Mutational analysis of a nanobody designed against a RelE/ParE family toxin

The target was a RelE/ParE family toxin from a type II toxin-antitoxin system of Acidobacteriota. Its site combined an N-terminal strand with a helical face bearing aromatic and charged side chains. All structures and binding effects described here were inferred by computation, not observed experimentally.

Toxin sequence: MKRFAVEFTEKAIADLDASFEWGCEFWGAEQAAKWYFEMRDRIMEQLILAPLACPLAPQQDLYAAETRVLVIGRYNVLFHVHGKLVSILHIRGPFRER

Starting nanobody: QVQLQESGGGLVQAGGSLRLSCAASGRTFSIFEVGWFRQAPGTEREFVAAILWRVGYPYYADSVKGRFTISIDKAKNTVYLQMNSLKPEDTAVYYCAADLLRGSVAGYQYWGQGTQVTVSS

Predicted starting complex, target first:
């Protein structure tokens, strides 16, 4: 069975943390934590097994390399695939900036 | 990679307290969650408590809620398990484990070697 190694970049980790902080403010800490755990799990499960099933992101010339998107609810997870490595660049949600 | 080292185990009377430590080293910025698990002889390893590394949110098994507190000192890369009101049934080898924001398999990838906690009646 072929599996990819998946890694969050520091920027992707910061995006995840910022969305958690927003969630604490608007949903409360318990729901934000459940979301935080579920996001990490769903991202890892999908991208370990089938990152190339995710479509290309629009406007490819905005990125340093070929960029794909995984949609989870209202969040877009942007990533690169390089050989068997998946590097997660951004996690963009509807409420990231308030 | 990540290395984990437990400490703080020992012998304590029922009703007493112990604080376990889990010191993490290596690529600690990648840690998502640190959990404590325990195993008594002849039983399966069971979840005790966990904490989300970066945001500090704790979770507990029902059997330890109100008695155990998990916390993190990020400056020391150390997770603590404060165990109060200990009972003989808390006797076990306690392990810390880390789940990371990287990998090619799901679940806890790094485990400490364990520390023995013995609660006498």
């Amino acid at each position: 069975m072929k599996r990819f190694a998946v890694e969050f970049t520091e920027k992707a980790i910061a995006d995840l943390d910022a969305s958690f902080e927003w969630g604490c403010e608007f949903w409360g800490a318990e729901q934000a934590a459940k979301w935080y755990f579920e996001m990490r799990d769903r991202i890892m499960e999908q991208l370990i097994l089938a990152p190339l099933a995710c479509p290309l992101a629009p406007q490819q010339d905005l990125y340093a390399a070929e960029t794909r998107v995984l949609v989870i609810g209202r969040y877009n997870v942007l990533f690169h695939v390089h050989g068997k490595l998946v590097s997660i660049l951004h996690i963009r949600g509807p409420f990231r900036e308030r | 990679q990540v290395q984990l080292q437990e400490s703080g185990g020992g012998l304590v009377q029922a009703g007493g307290s112990l604080r376990l430590s889990c010191a993490a080293s290596g690529r600690t910025f990648s840690i998502f969650e640190v959990g404590w698990f325990r195993q008594a002889p002849g039983t399966e390893r069971e979840f005790v408590a966990a904490i989300l590394w970066r945001v500090g949110y704790p979770y507990y098994a029902d059997s330890v809620k109100g008695r155990f507190t998990i916390s993190i000192d990020k400056a020391k890369n150390t997770v603590y398990l404060q165990m109060n009101s200990l009972k003989p049934e808390d006797t076990a080898v306690y392990y810390c484990a880390a789940d990371l924001l990287r990998g090619s398999v799901a679940g806890y990838q790094y485990w400490g070697q364990g520390t023995q906690v013995t609660v006498s009646s």

Numbering is sequential along each chain, and residues belong to the nanobody unless assigned to the toxin. Initially, CDR1 and CDR2 lay against the helices, while CDR3 formed backbone hydrogen bonds with toxin V6 and F8 in the strand. Each variant was made from, and compared with, the best design so far, called the reference.

R54K/Y59K/L100R ranked lower than the starting design. R54 had packed against toxin I13 and formed a salt bridge with toxin D17, whereas lysine held no stable contact despite its equal charge. Position 100 lost its backbone hydrogen bond to toxin R40. New packing of K59 against toxin F37 apparently did not compensate.

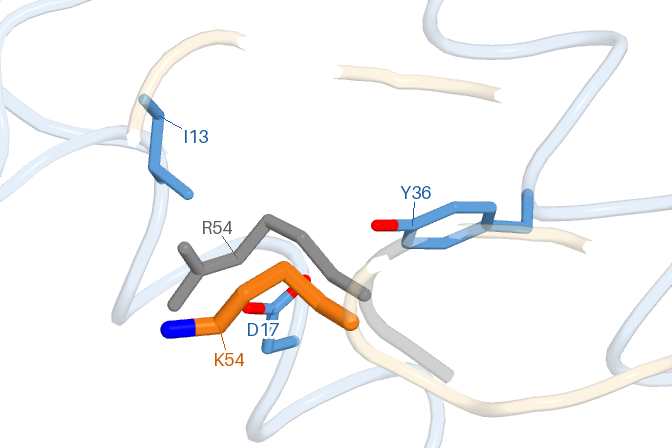
R54K is shown with the old side chain in gray, the new one in orange, and toxin I13, D17 and Y36 in blue. The close-ups each come from a single predicted structure, whose polar contacts are dashed; the discussion ignores those that don't recur across predictions.

F32L/L101E/A106S was strongly disfavored by the calculation, and the nanobody could not be placed reliably. F32 had rested against toxin Y36, F37 and R40, and L101 against toxin F8 and I13. Shrinking the former and placing a charge among the latter's nonpolar neighbors were both plausible causes.

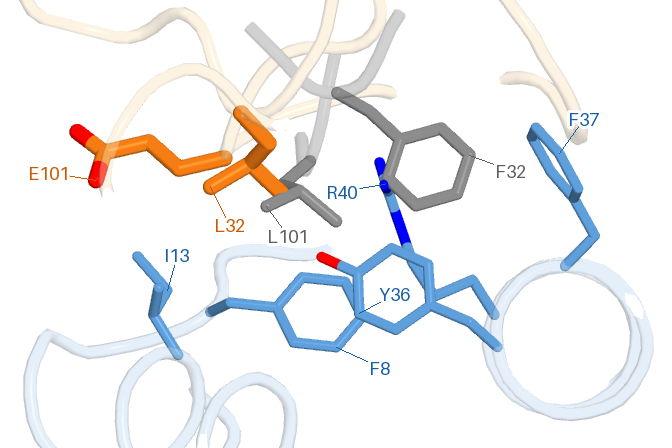
L101E and F32L are shown with toxin F8, I13, Y36, F37 and R40.

V55I/D99Y/L101Y came out about level with the reference and was not retained. I55 still met toxin F20 and Y36, and Y101 preserved the leucine's contacts. Y99 replaced the salt bridge to toxin R40 with packing and a hydrogen bond to toxin D41. E33 took over the bridge, perhaps offsetting losses such as the L100 hydrogen bond.

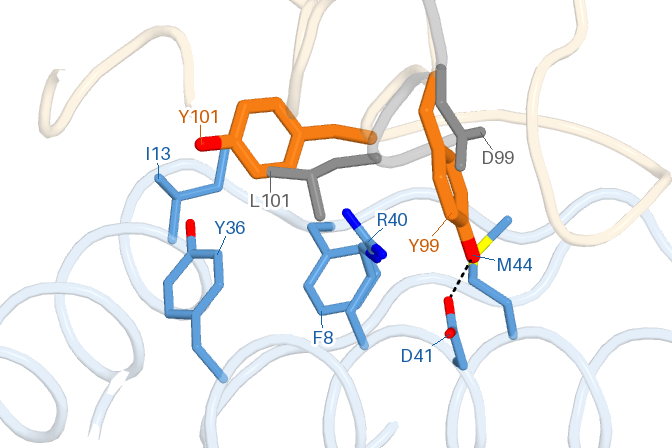
L101Y and D99Y appear with toxin F8, I13, R40 and D41.

With L52W/Y59Q, the modelled interface deteriorated. Tryptophan extended the packing at position 52 from toxin Y36 to toxin A33 and F37, but Y57 lost toxin A29, suggesting that the larger ring disturbed its neighbor. Position 59 had no lasting contact before or after.

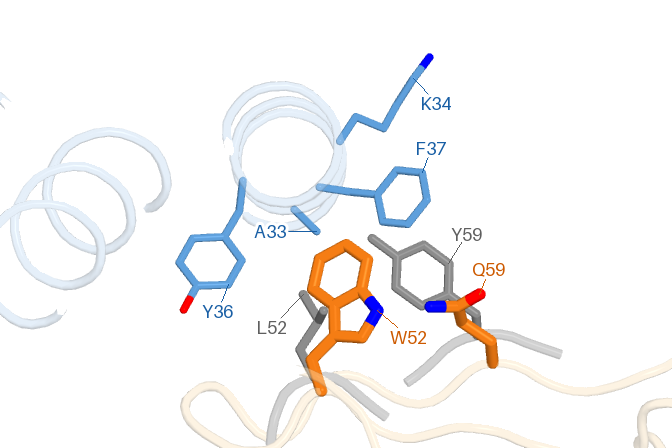
L52W and Y59Q are drawn with toxin A33, Y36 and F37.

F32W/L52I/L101F came out behind in the prediction. W32 kept the same partners, I52 added toxin F37, and F101 additionally reached toxin L16 and R40. Since packing broadened, the contacts did not explain the decline.

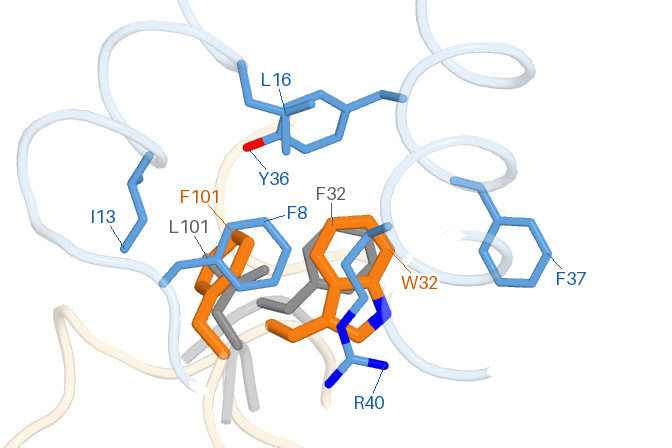
L101F and F32W are shown among toxin F8, I13, L16, Y36, F37 and R40.

E33D/R54K/R102Q ranked far lower. Positions 33 and 102 behaved much as before, but K54 only grazed toxin I13, D17 and Y36 and made no salt bridge. V55 also lost toxin Y36, and L100 its hydrogen bond. Lysine lacks arginine's broad, flat guanidinium group and may have anchored CDR2 less well.

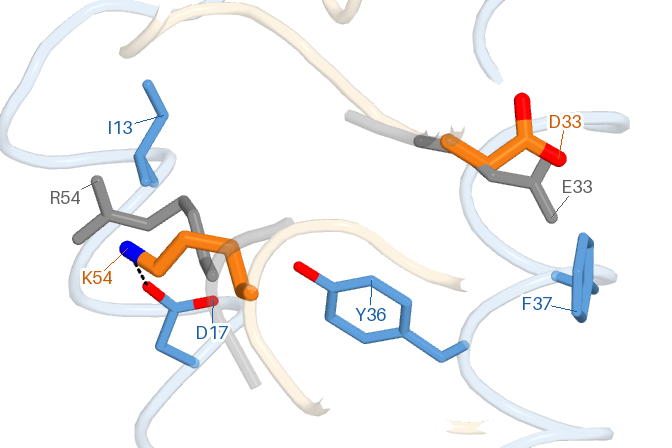
R54K and E33D appear with toxin I13, D17, Y36 and F37.

Y57T/Y59E/L100W was expected to hurt binding severely and yielded no dependable model of the complex. Y57 had covered toxin A29, E30 and A33, a patch that threonine was probably too small to span. The new charge at position 59 or bulk at position 100 could also have contributed.

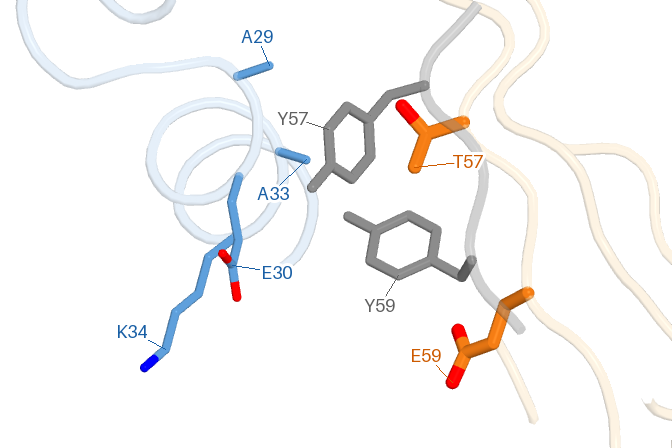
Y57T and Y59E are drawn with toxin A29, E30, A33 and K34.

The calculation disfavored R27E/R102M/G103W. Position 27 stayed out of steady contact, and position 102 left toxin E7. The backbone bonds to toxin V6 and F8 both disappeared, and the W103 backbone bonded to toxin R40 instead. Pairing with the strand may have depended on glycine's small size and conformational freedom.

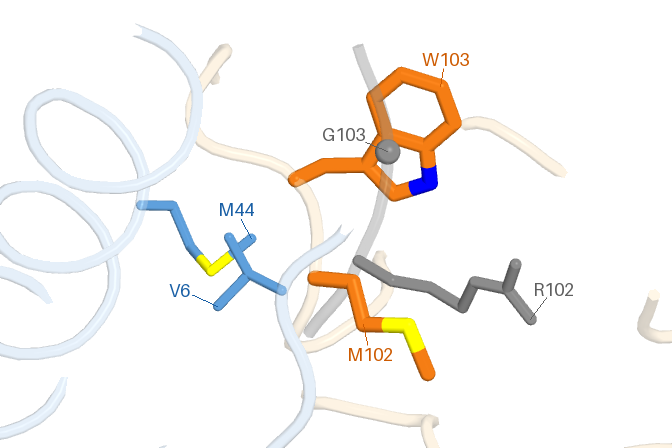
G103W and R102M are shown with toxin V6 and M44, with the old nanobody superimposed on the new pose.

R27I/R54K/D99W ranked lower. K54 retained packing against toxin I13 and D17 but again formed no salt bridge, and I27 found no steady partner. W99 packed against toxin R40 while E33 supplied the countercharge. A similar rearrangement had been tolerated in the D99Y variant, which cast suspicion on R54K without isolating it.

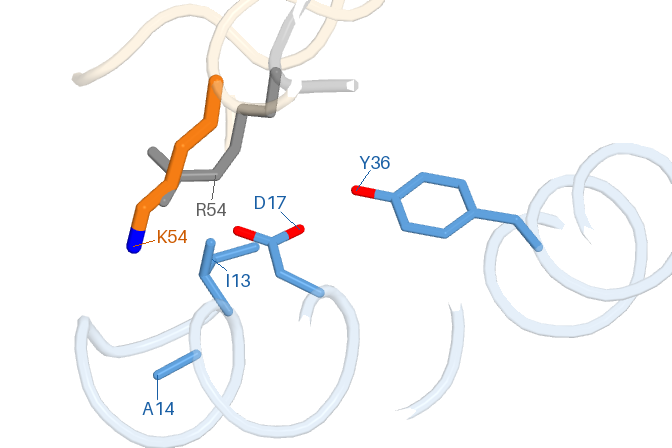
R54K appears with toxin I13, A14, D17 and Y36.

With S30L/S104E, the modelled interface improved, and this variant became the reference. Neither serine had been firmly engaged, whereas L30 packed against toxin E7 and E104 against toxin A5. R27 also gained a salt bridge to toxin E7. The longer side chains seemed to extend coverage of the strand.

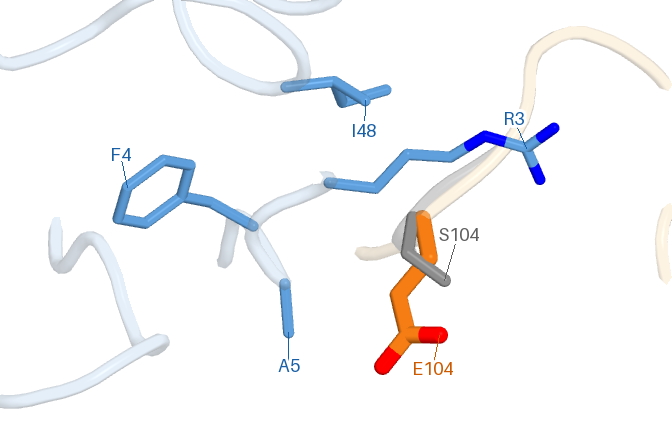
S104E is drawn with toxin R3, F4, A5 and I48.

L52R/V55A fell far behind in the prediction, leaving the binding mode uncertain. Both original residues had packed against toxin Y36, and V55 also against toxin F20. Introducing a charge while removing nonpolar surface probably suited this aromatic patch poorly.

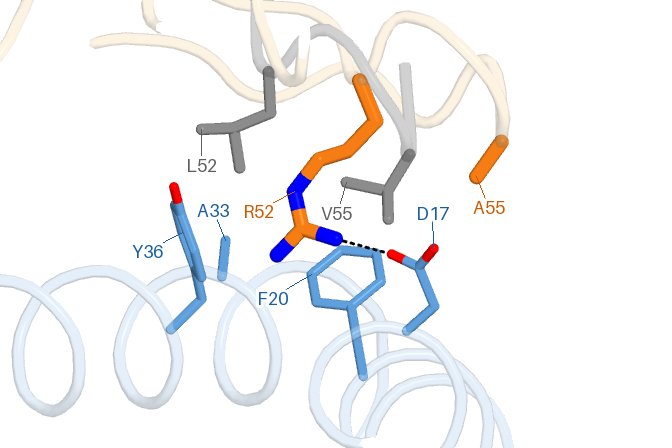
L52R and V55A are shown with toxin D17, F20, A33 and Y36.

D99L/G103P was heavily disfavored, and no trustworthy placement emerged. Leucine could not reproduce the salt bridge from D99 to toxin R40. Proline, which restricts the backbone and has no amide hydrogen, was likely a poor substitute where G103 had bonded to toxin V6.

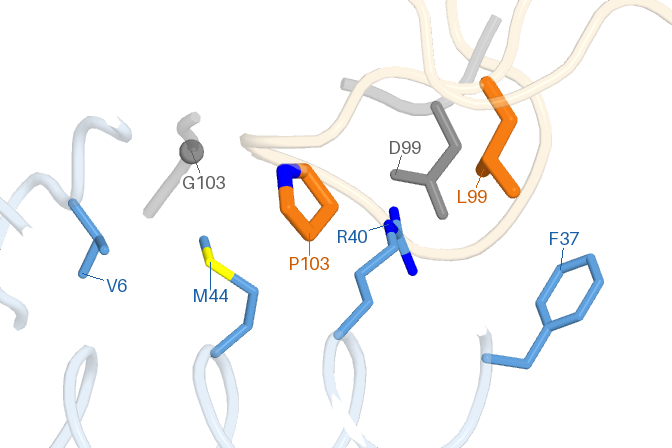
G103P and D99L appear with toxin V6, F37, R40 and M44.

F29S/E33L/R102S ranked higher and was adopted as the reference. L33 packed against toxin F37, where glutamate had held no stable contact. S29 gave up packing against toxin E10, and S102 stayed against toxin E7 but lost the salt bridge that arginine made in the preceding reference. The new nonpolar contact may have outweighed these losses, although the mutations were not tested separately.

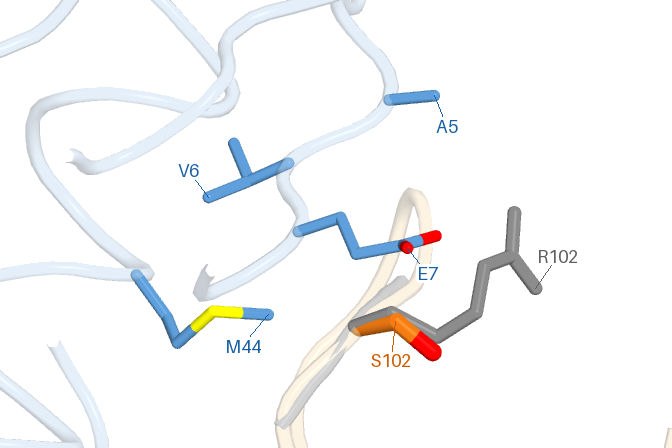
R102S is drawn with toxin A5, V6, E7 and M44.

L30S/S102R/V105I was expected to hurt binding. Restoring S30 removed its packing against toxin E7, while R102 regained a salt bridge to that residue. I105, like valine, only brushed the surface. The result was consistent with a useful role for L30 and little benefit from the restored bridge.

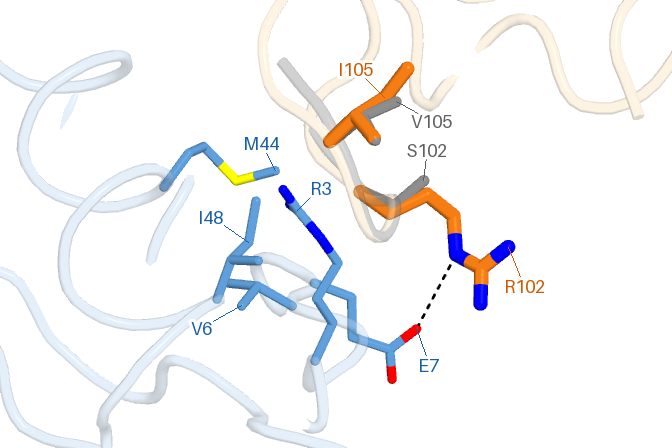
S102R and V105I are shown with toxin R3, V6, E7, M44 and I48.

P58T/A106P/Q109N came out ahead in the prediction and was carried forward. Positions 58 and 109 had no persistent toxin contact in either form, and position 106 remained only lightly against toxin I48. The contacts offered no explanation, though moving a proline from CDR2 to CDR3 might have altered loop flexibility.

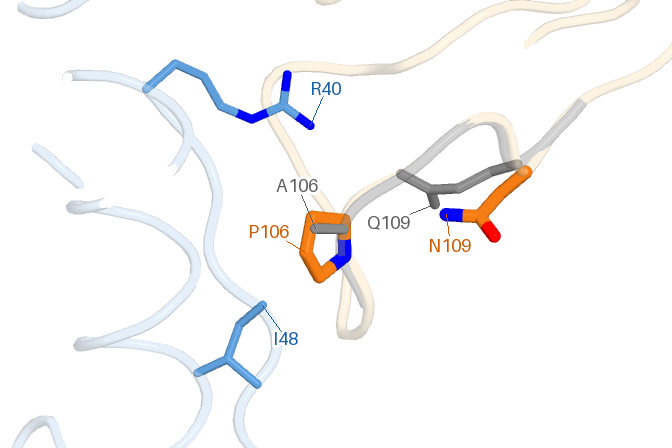
A106P and Q109N appear with toxin R40 and I48.

With R54L/Y57L, the modelled interface deteriorated sharply. L54 packed against toxin D17 and Y36 but could not form the salt bridge, and L57 merely skimmed toxin A29 and A33, which tyrosine had covered. L30 and V55 also lost packing, and L101 its backbone bond to toxin F8, suggesting a disturbance across the site.

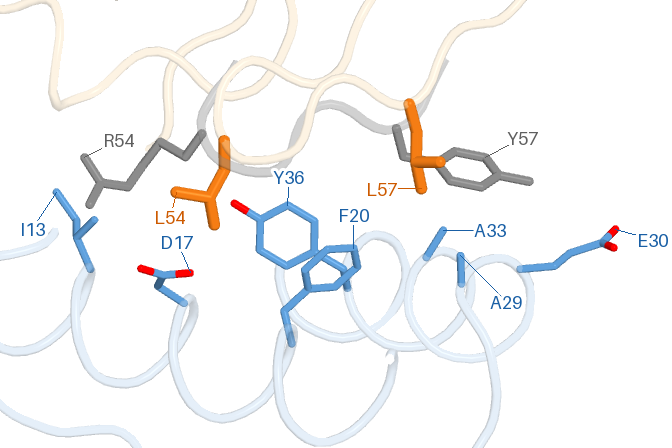
R54L and Y57L are drawn with toxin I13, D17, A29, E30, A33 and Y36.

The best design overall combined S30L/S104E, F29S/E33L/R102S and P58T/A106P/Q109N. It ranked far higher than the starting nanobody, and its interface was predicted with confidence.

Final nanobody: QVQLQESGGGLVQAGGSLRLSCAASGRTSLIFLVGWFRQAPGTEREFVAAILWRVGYTYYADSVKGRFTISIDKAKNTVYLQMNSLKPEDTAVYYCAADLLSGEVPGYNYWGQGTQVTVSS

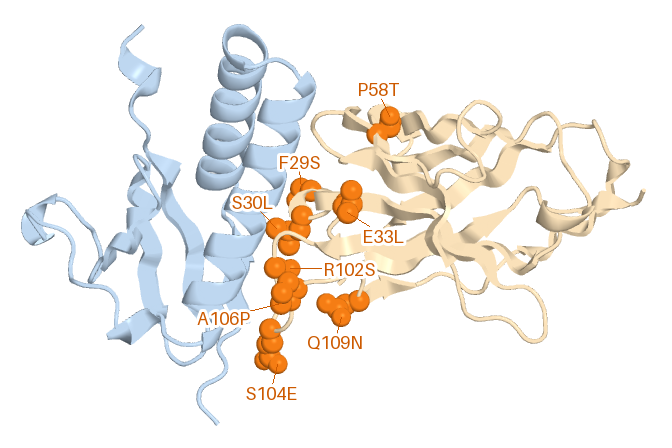
The final complex is shown with the toxin in pale blue, the nanobody in pale orange, and side chains that differ from the start as orange spheres.

On the helical face, the predictions favored nonpolar side chains at F32, L33, L52 and V55 over toxin F20, Y36 and F37, with the Y57 ring across toxin A29, E30 and A33. They also favored arginine at position 54 opposite toxin D17, and an acidic partner for toxin R40, supplied by D99. Along the strand, they favored backbone pairing through a hydrophobic residue at position 101 and glycine at 103, flanked by R27 and L30 at toxin E7 and by E104 at toxin R3 and A5.

Changes to avoid, as inferred from variants carrying several mutations, were lysine or leucine at position 54, smaller residues at 57, charges at 52 or 101, and tryptophan or proline at 103. Enlarging residues that were already well packed brought no predicted gain, whereas the favored variants kept the central contacts and made their changes around them.